Substitutions in a minibinder against a phosphoribulokinase/uridine kinase domain-containing protein

The target is a phosphoribulokinase/uridine kinase domain-containing protein from Bacillales.

Target sequence, possibly a single domain: MKPIIVGIAGGSGSGKSTYCDIIAKELKDYQVDVVSTDDFYKKDLPKMISPVSNVEYDDFNHPDALDYNKLMEYLNNLLSAENPPEVVILEGIFTLYFEELRKMLDVKIFVDLDSDERMYRRISRNMKNWGVGFEEVATYYLDAAKHREIEFVLRTKNFADIVIHGNHLEGISKNIISCWISSMIRK

Starting binder: MKKVEAILLPNGNLFFFDEEDPEYALFATTENGTLILEPVSDDDDFDDDDFEELLSEYKKKGKLIEFD

Predicted complex (target, then binder):
């Protein structure tokens, strides 16, 4: 029994993590494992120099920030286990970036949302959860994160099987996708 | 699991709908092999009467498709 592997990508703040939870709920009658690429970031992050301000930042949004080999080892071990899950949902901004990873995915989803709305959500979340100021979050986004997302994340929408809008996560799209996944399991 | 219904329109696009939840209806187009799901309208511009009128027109003009 081979697991169905679902990839969910999108820019930070697009709603990809929320959509992952929504799809997992729709599939509650199956054995579903959720894997977040957030768990596979390197401890020693790459650095970048902002093209706008010349300030140095940790480069969280470059693919080199992800420990790709560790992620691939984890996934391969999970898929080859004696009792693998029926569905694996892999969620992260780089899920559709790496060609080898992309070839493993049975379903490729991109959660799309305009950058100004994603920035608003990032600011709201970071102020609420960690007490950081508006200026700090907005400056990092404009100086650093935005450029890397354009370069490495947003273009991967073109690899998706389905694109959904980050403002309409609770719509019928969850039923379309869960029905599709269920049909692959039952084959 | 919830049944998924759509209407295949004459232009080849799909209209996904839920008669119980009109505001969640989606219009689907295909771009380079990717299915793009868009809301039918912004929340402010589209009421239940608009939905029922649209659905009635599409059921007359298109072909109902059911997914299991």
């Amino acid at each position: 029994m081979k697991p169905i592997i679902v990839g969910i990508a999108g820019g930070s703040g697009s709603g990809k993590s929320t959509y992952c939870d929504i799809i997992a709920k729709e599939l509650k009658d199956y054995q579903v494992d959720v894997v977040s690429t957030d768990d596979f970031y390197k401890k020693d992050l790459p650095k970048m120099i902002s093209p706008v301000s010349n300030v140095e930042y940790d480069d969280f949004n470059h693919p080199d920030a992800l420990d790709y080999n560790k992620l691939m080892e984890y996934l391969n071990n999970l898929l080859s286990a004696e009792n693998p899950p029926e569905v694996v949902i892999l969620e992260g901004i780089f899920t559709l970036y790496f060609e080898e990873l992309r070839k493993m995915l049975d379903v490729k989803i991109f959660v799309d949302l305009d950058s100004d709305e994603r920035m608003y959500r990032r600011i709201s979340r970071n102020m609420k959860n960690w007490g950081v100021g508006f200026e700090e979050v907005a400056t990092y986004y404009l100086d650093a994160a935005k450029h890397r997302e354009i370069e490495f994340v947003l273009r991967t929408k073109n690899f998706a099987d389905i694109v959904i809008h980050g403002n309409h996560l609770e719509g019928i799209s969850k039923n379309i996708i869960s029905c599709w996944i269920s049909s692959m399991i039952r084959k | 699991m919830k049944k998924v219904e759509a209407i295949l329109l004459p232009n080849g696009n799909l209209f996904f709908f839920d008669e119980e939840d009109p505001e969640y209806a989606l219009f689907a187009t295909t771009e380079n092999g990717t299915l793009i799901l868009e809301p039918v309208s912004d929340d402010d511009d589209f009421d239940d009467d608009d939905f029922e009128e649209l659905l009635s027109e599409y059921k007359k003009k298109g072909k109902l498709i059911e997914f299991d």

All structures and binding effects described here are computed, and none has been measured.

Trial 1 changes binder methionine 1 to glutamine, valine 4 to alanine, phenylalanine 16 to tyrosine and leucine 37 to aspartate. Against the starting design, the computed outcome is negative for binding. Originally, Met1 rests on target Ser178 and Cys179, Val4 and Phe16 both touch target Ile176, and Leu37 lies against target Ile162 and Ser173. The variant cannot be placed reliably on the target. Shrinking one hydrophobic side chain and making three others more polar probably undermines these contacts, though no single substitution can be blamed.

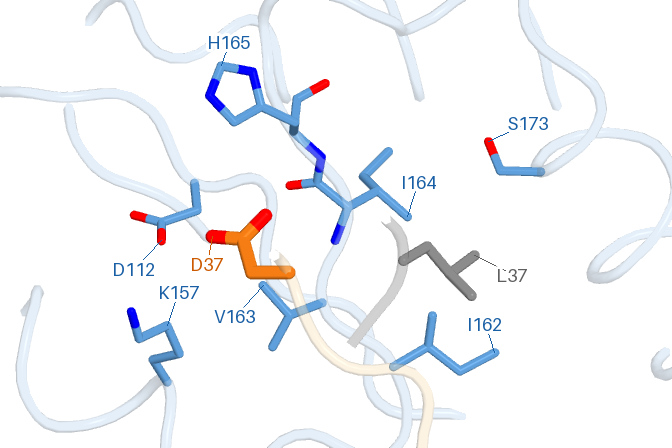
Leucine 37 to aspartate, overlaid on the earlier design's pose, with the old side chain gray, the new one orange and target residues including Ile162, Val163 and Ser173 blue. The close-ups each come from a single predicted structure, whose polar contacts are dashed; only those that persist from model to model count as bonds in the text.

Trial 2 introduces phenylalanine 16 to leucine, tyrosine 24 to methionine, leucine 35 to valine and phenylalanine 67 to serine, which together are predicted to lower binding. In the starting binder, Phe16 covers target Ile172 and Ile176, Tyr24 meets target Glu170 and Gly171, and the Leu35 backbone pairs with target Asp161 and Val163. Phe67 only grazes target Cys179. Removing three aromatic rings could cost both interface and internal packing, but there is no trustworthy new pose to inspect.

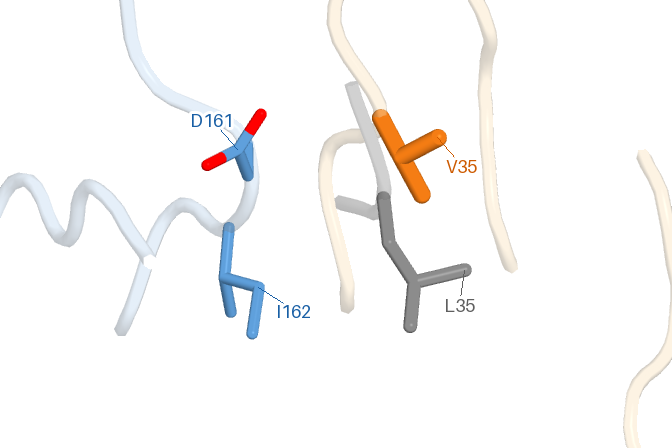
Leucine 35 to valine beside target Asp161 and Ile162.

In trial 3, the binder bearing lysine 2 to methionine, tyrosine 24 to lysine, phenylalanine 27 to isoleucine and glutamate 38 to aspartate is predicted to outperform the starting design. Met2 takes over the contact with target Ser178 from Met1. Lys24 lies along target Gly171 and Ile172, where its aliphatic stem may be useful despite the like charge of target Lys174 nearby. Position 27 has no stable target contact before or after, and Asp38 drops the glutamate's faint contact with target His165. The credit cannot be divided, and all four substitutions are carried forward.

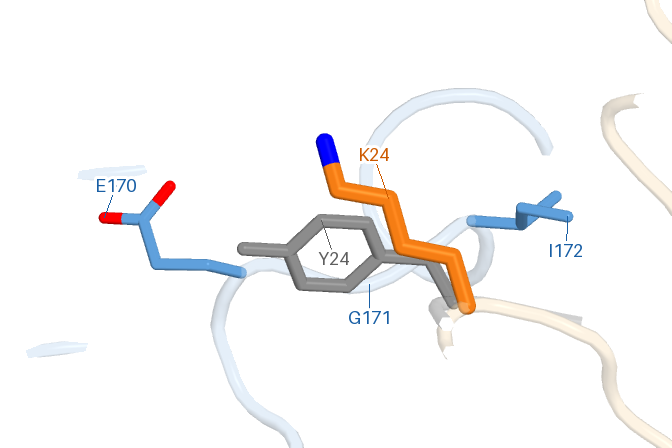
Tyrosine 24 to lysine beside target Glu170, Gly171 and Ile172.

Trial 4 combines alanine 25 to glycine, leucine 35 to aspartate, phenylalanine 67 to methionine and aspartate 68 to alanine. With these, the modelled binder appears to bind less tightly than the best design so far. Ala25 and Phe67 make only marginal target contacts, while Leu35 and Asp68 hydrogen bond through their backbones, the latter to target Arg186. No dependable pose emerges for the variant. Aspartate is a poor strand former and may disturb the pairing at position 35, while glycine could loosen the fold.

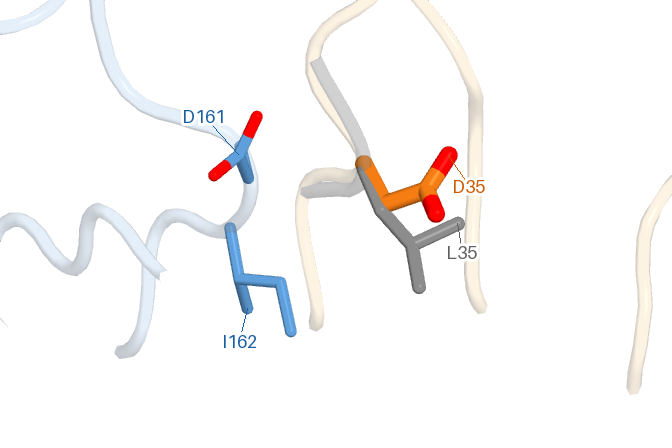
Leucine 35 to aspartate beside target Asp161 and Ile162.

Trial 5 changes methionine 2 back to lysine, lysine 24 to phenylalanine, leucine 26 to serine and glycine 33 to serine. The predicted effect is a looser hold on the target. Beforehand, Met2 touches target Ser178, Lys24 and Leu26 both meet target Ile172, and Gly33 skims target Asp161. The variant's placement is too uncertain to show what replaces these contacts, so the cause is unresolved.

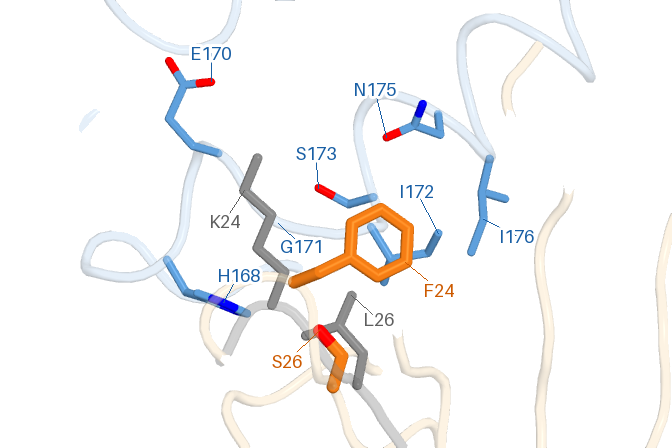
Lysine 24 to phenylalanine and leucine 26 to serine near target Gly171, Ile172, Ser173 and Asn175.

Under trial 6, leucine 26 to alanine, predicted affinity goes up sharply. Leu26, in the binder's third strand, presses on target Ile172 and Ser173, whereas Ala26 hardly reaches Ile172. The gains appear elsewhere. Binder Lys24 forms a backbone hydrogen bond with target Ile172 and another hydrogen bond with target Asn175, and binder Val4 reaches target Cys179. The likely reading is that leucine is too bulky here, and trimming it to a methyl group lets the surrounding surfaces settle together. Ala26 is kept.

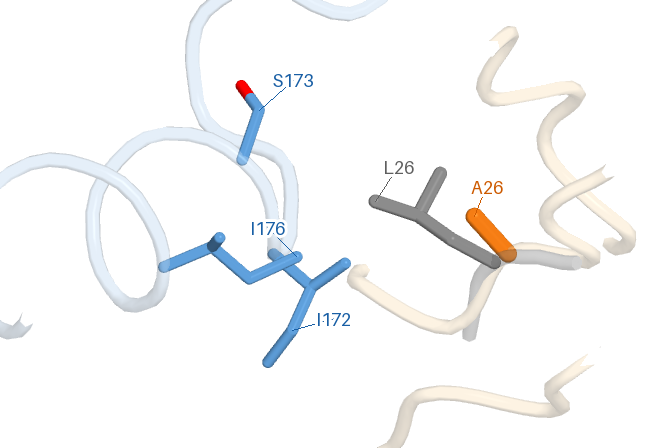
Leucine 26 to alanine beside target Ile172, Ser173 and Ile176.

Trial 7 compares lysine 24 to asparagine with the best design so far, and the computed outcome is negative for binding. This loop residue keeps its contact with target Gly171 and its backbone bond to Ile172, but no longer packs against Ile172 or bonds to Asn175. Binder Glu23 also loses its backbone bond to target His168. Lysine's reach seems to be worth more than relief from the like charge of target Lys174.

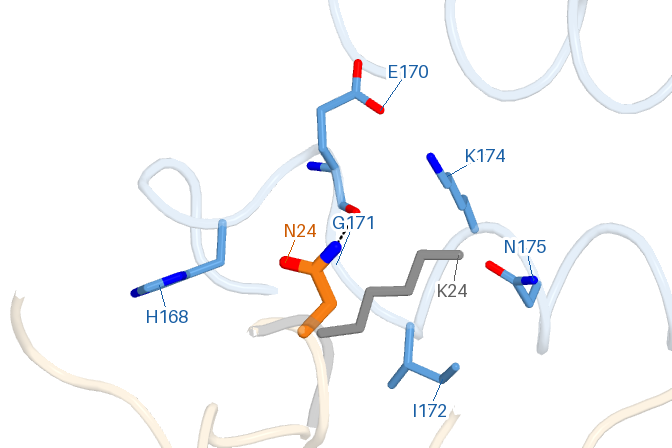
Lysine 24 to asparagine near target Gly171, Ile172, Lys174 and Asn175.

In trial 8, introducing glutamate 23 to asparagine and threonine 34 to leucine is expected to lower binding. Position 23 retains its backbone bond to target His168. Leu34 spreads across target Ala160 through Val163, but gives up the threonine's hydrogen bond to the Ala160 backbone. That bond may matter more than extra packing along an exposed target backbone, although the lost charge at position 23 could also contribute.

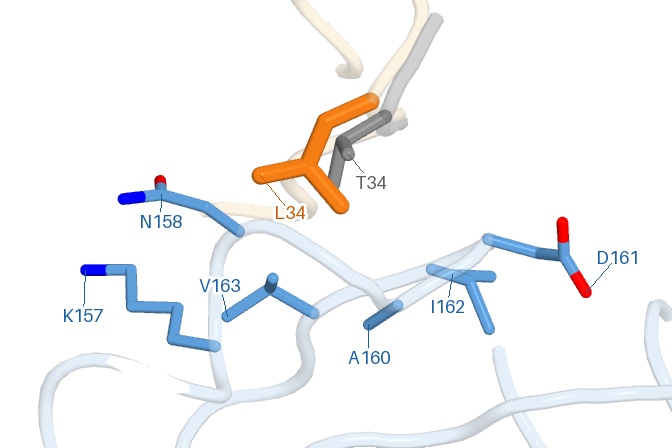
Threonine 34 to leucine near target Ala160, Asp161, Ile162 and Val163.

In trial 9, the binder bearing leucine 35 to valine and proline 39 to tyrosine outperforms the best design so far in the prediction. Val35 preserves the leucine's backbone pairing and its contact with target Ile162. Where Pro39 touches only target His168, Tyr39 lies against His165, His168, Gly171 and Ile172 and hydrogen bonds to the backbone of Ile172 and Ser173. Binder Asp42 gains a bond to target His168, while the backbone bonds from binder Glu23 and Lys24 disappear, as does the contact of binder Leu37 with target Ile162.

A broad ring tipped with a hydroxyl suits a site offering both histidine rings and backbone partners, so tyrosine is a plausible contributor. Valine also favors strands, however, and neither substitution is tested alone. Both are carried forward.

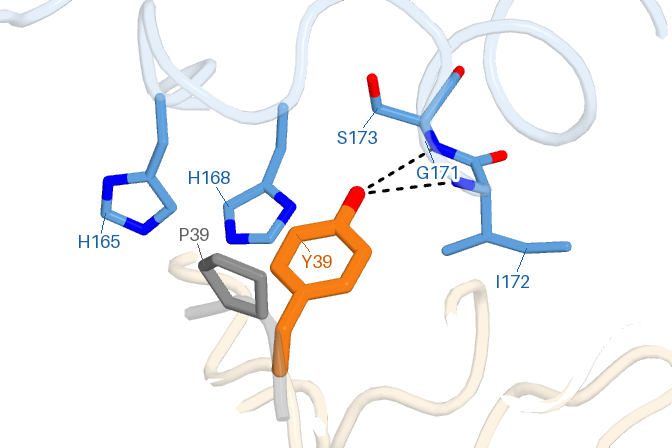
Proline 39 to tyrosine among target His165, His168, Gly171, Ile172 and Ser173.

With isoleucine 36 to leucine in trial 10, the modelled binder appears to bind about as tightly as before. Either side chain rests on target Val163. Binder Val4 picks up target Ile172, while binder Leu37 lets go of target Ile176. The two similarly sized hydrophobic residues seem interchangeable here, and Ile36 stays.

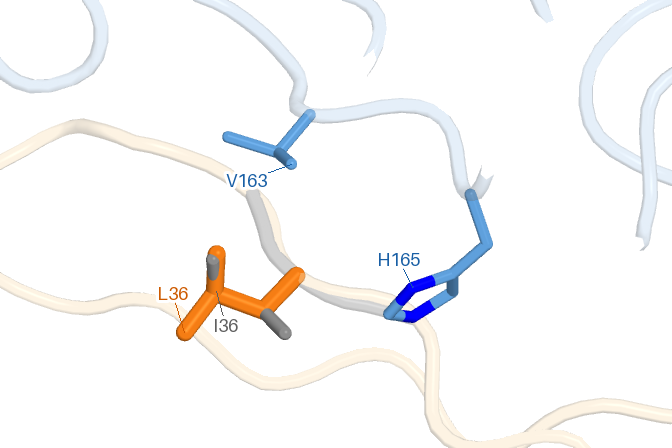
Isoleucine 36 to leucine beside target Val163 and His165.

Trial 11 changes phenylalanine 17 to methionine, and the predicted hold on the target is much looser. Both residues, in the binder's second strand, only brush target Ile172, so direct contact does not explain the drop. Binder Lys24 does lose its bond to target Asn175. The ring may support the binder's own fold and thereby position that loop.

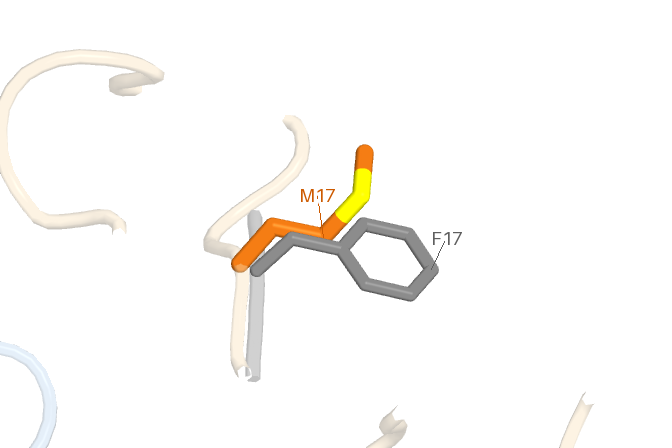
Phenylalanine 17 to methionine, with no target residue close enough to be drawn.

Under trial 12, alanine 26 to valine, computed affinity goes down. Valine makes fuller contact with target Ile172, and binder Leu37 regains target Ile162, but binder Lys24 loses target Gly171 and its bond to Asn175. As with leucine, extra bulk at position 26 seems to buy local contact at the expense of the neighboring loop.

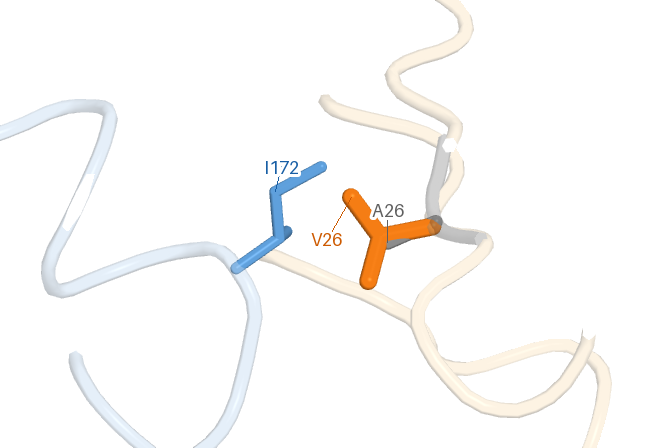
Alanine 26 to valine beside target Ile172.

Trial 13 sets leucine 37 to phenylalanine against the best design so far, with a computed outcome that is strongly negative for binding. Leu37 touches target Ser173 and Ile176 and makes a backbone hydrogen bond to target His165. Phe37 adds target Ile162 and Ile172 but lacks that bond, and binder Val35 loses its contact with Ile162. The larger ring probably wedges the binder's strand out of its preferred position.

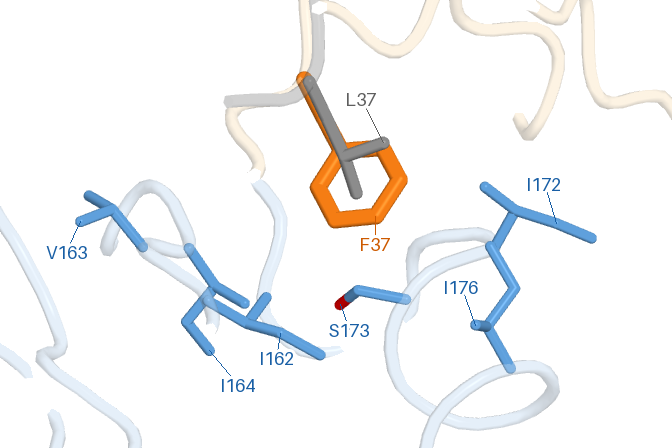
Leucine 37 to phenylalanine among target Ile162, Ile172, Ser173 and Ile176.

Trial 14 introduces valine 4 to isoleucine, leucine 8 to lysine, threonine 34 to arginine and valine 35 back to leucine, which are predicted to lower binding greatly. Positions 4 and 35 keep their contacts. Arg34 trades the hydrogen bond to the target Ala160 backbone for one to target Asn158. Position 8 has no stable target contact either way, but a charge there could disturb the binder's fold. These effects cannot be separated, though both trials that replace Thr34 fare worse.

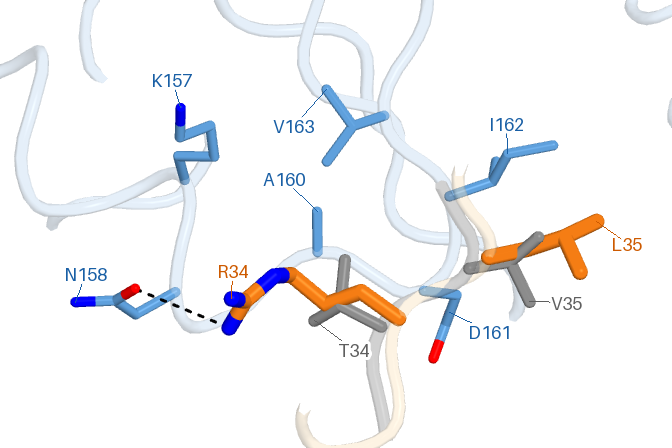
Threonine 34 to arginine and valine 35 to leucine near target Asn158, Ala160, Asp161 and Ile162.

In trial 15, the binder bearing phenylalanine 17 to valine is predicted to underperform the best design so far. Contact between position 17 and target Ile172 remains marginal. Binder Asp18 gains target Ile172 and binder Tyr39 gains a bond to target Ser173, but binder Lys24 comes away from target Gly171 and Ile172. As with methionine, the losses fall on Lys24, which again suggests a supporting role for Phe17.

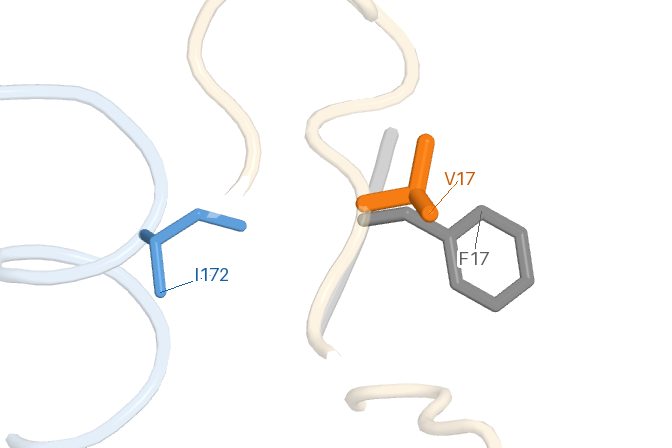
Phenylalanine 17 to valine near target Ile172.

With valine 35 to asparagine in trial 16, the modelled binder appears to bind far less tightly. Asn35 keeps the backbone pairing with target Asp161 and Val163, still touches Ile162, and even adds a bond to the Asp161 backbone. Binder Lys24 loses its bond to target Asn175, but the contacts hardly account for so large a drop. Asparagine, like aspartate, may be too polar and too poor a strand former for this position.

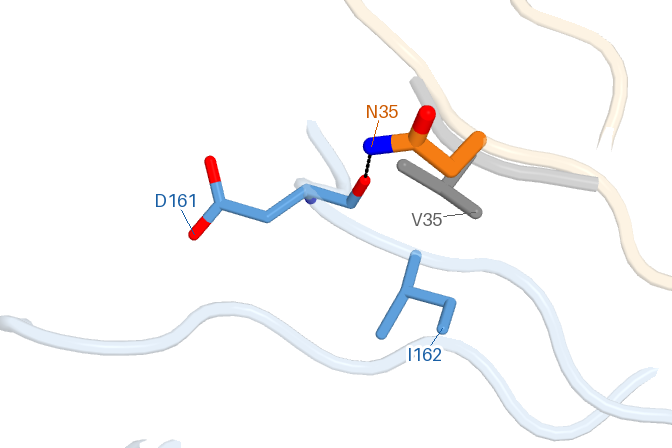
Valine 35 to asparagine beside target Asp161 and Ile162.

The best design overall comes from trial 9, and differs from the start by Met2, Lys24, Ala26, Ile27, Val35, Asp38 and Tyr39. It is predicted to bind far better than the starting binder, with a confidently modelled interface.

Final binder: MMKVEAILLPNGNLFFFDEEDPEKAAIATTENGTVILDYVSDDDDFDDDDFEELLSEYKKKGKLIEFD

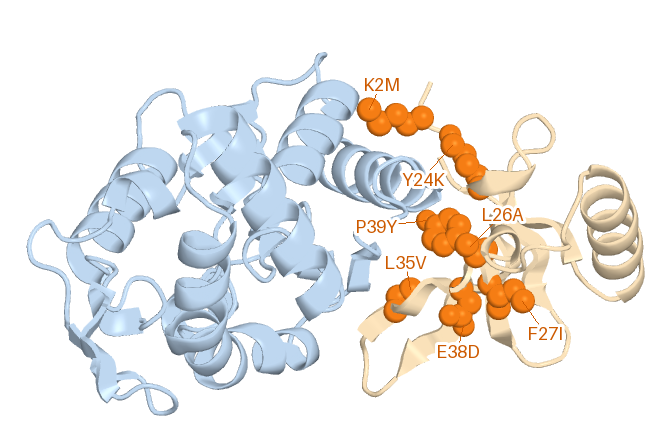
The final complex, with the target pale blue, the binder pale orange and side chains that differ from the start as orange spheres.

The predictions favor a binder whose fourth strand pairs with the target backbone at Asp161 and Val163. Along that strand, they favor threonine at 34 to bond with target Ala160, a hydrophobic strand former such as valine at 35, isoleucine or leucine at 36, and leucine at 37. Tyrosine at 39, which arrives together with Val35, spans target His165 to Ser173, with binder Asp42 bonding to target His168 alongside it.

Against the target helix, the favored design places hydrophobic Met2, Val4 and Phe16, plus a long lysine at 24 that reaches target Asn175. Alanine at 26 gives the clearest single predicted gain, and Phe17 is worth keeping despite its minimal target contact. The predictions argue against larger side chains at 26, phenylalanine at 37, asparagine at 24 or 35 and, less certainly, replacing Thr34. On this surface, extra contact from one side chain tends not to pay when it costs existing hydrogen bonds.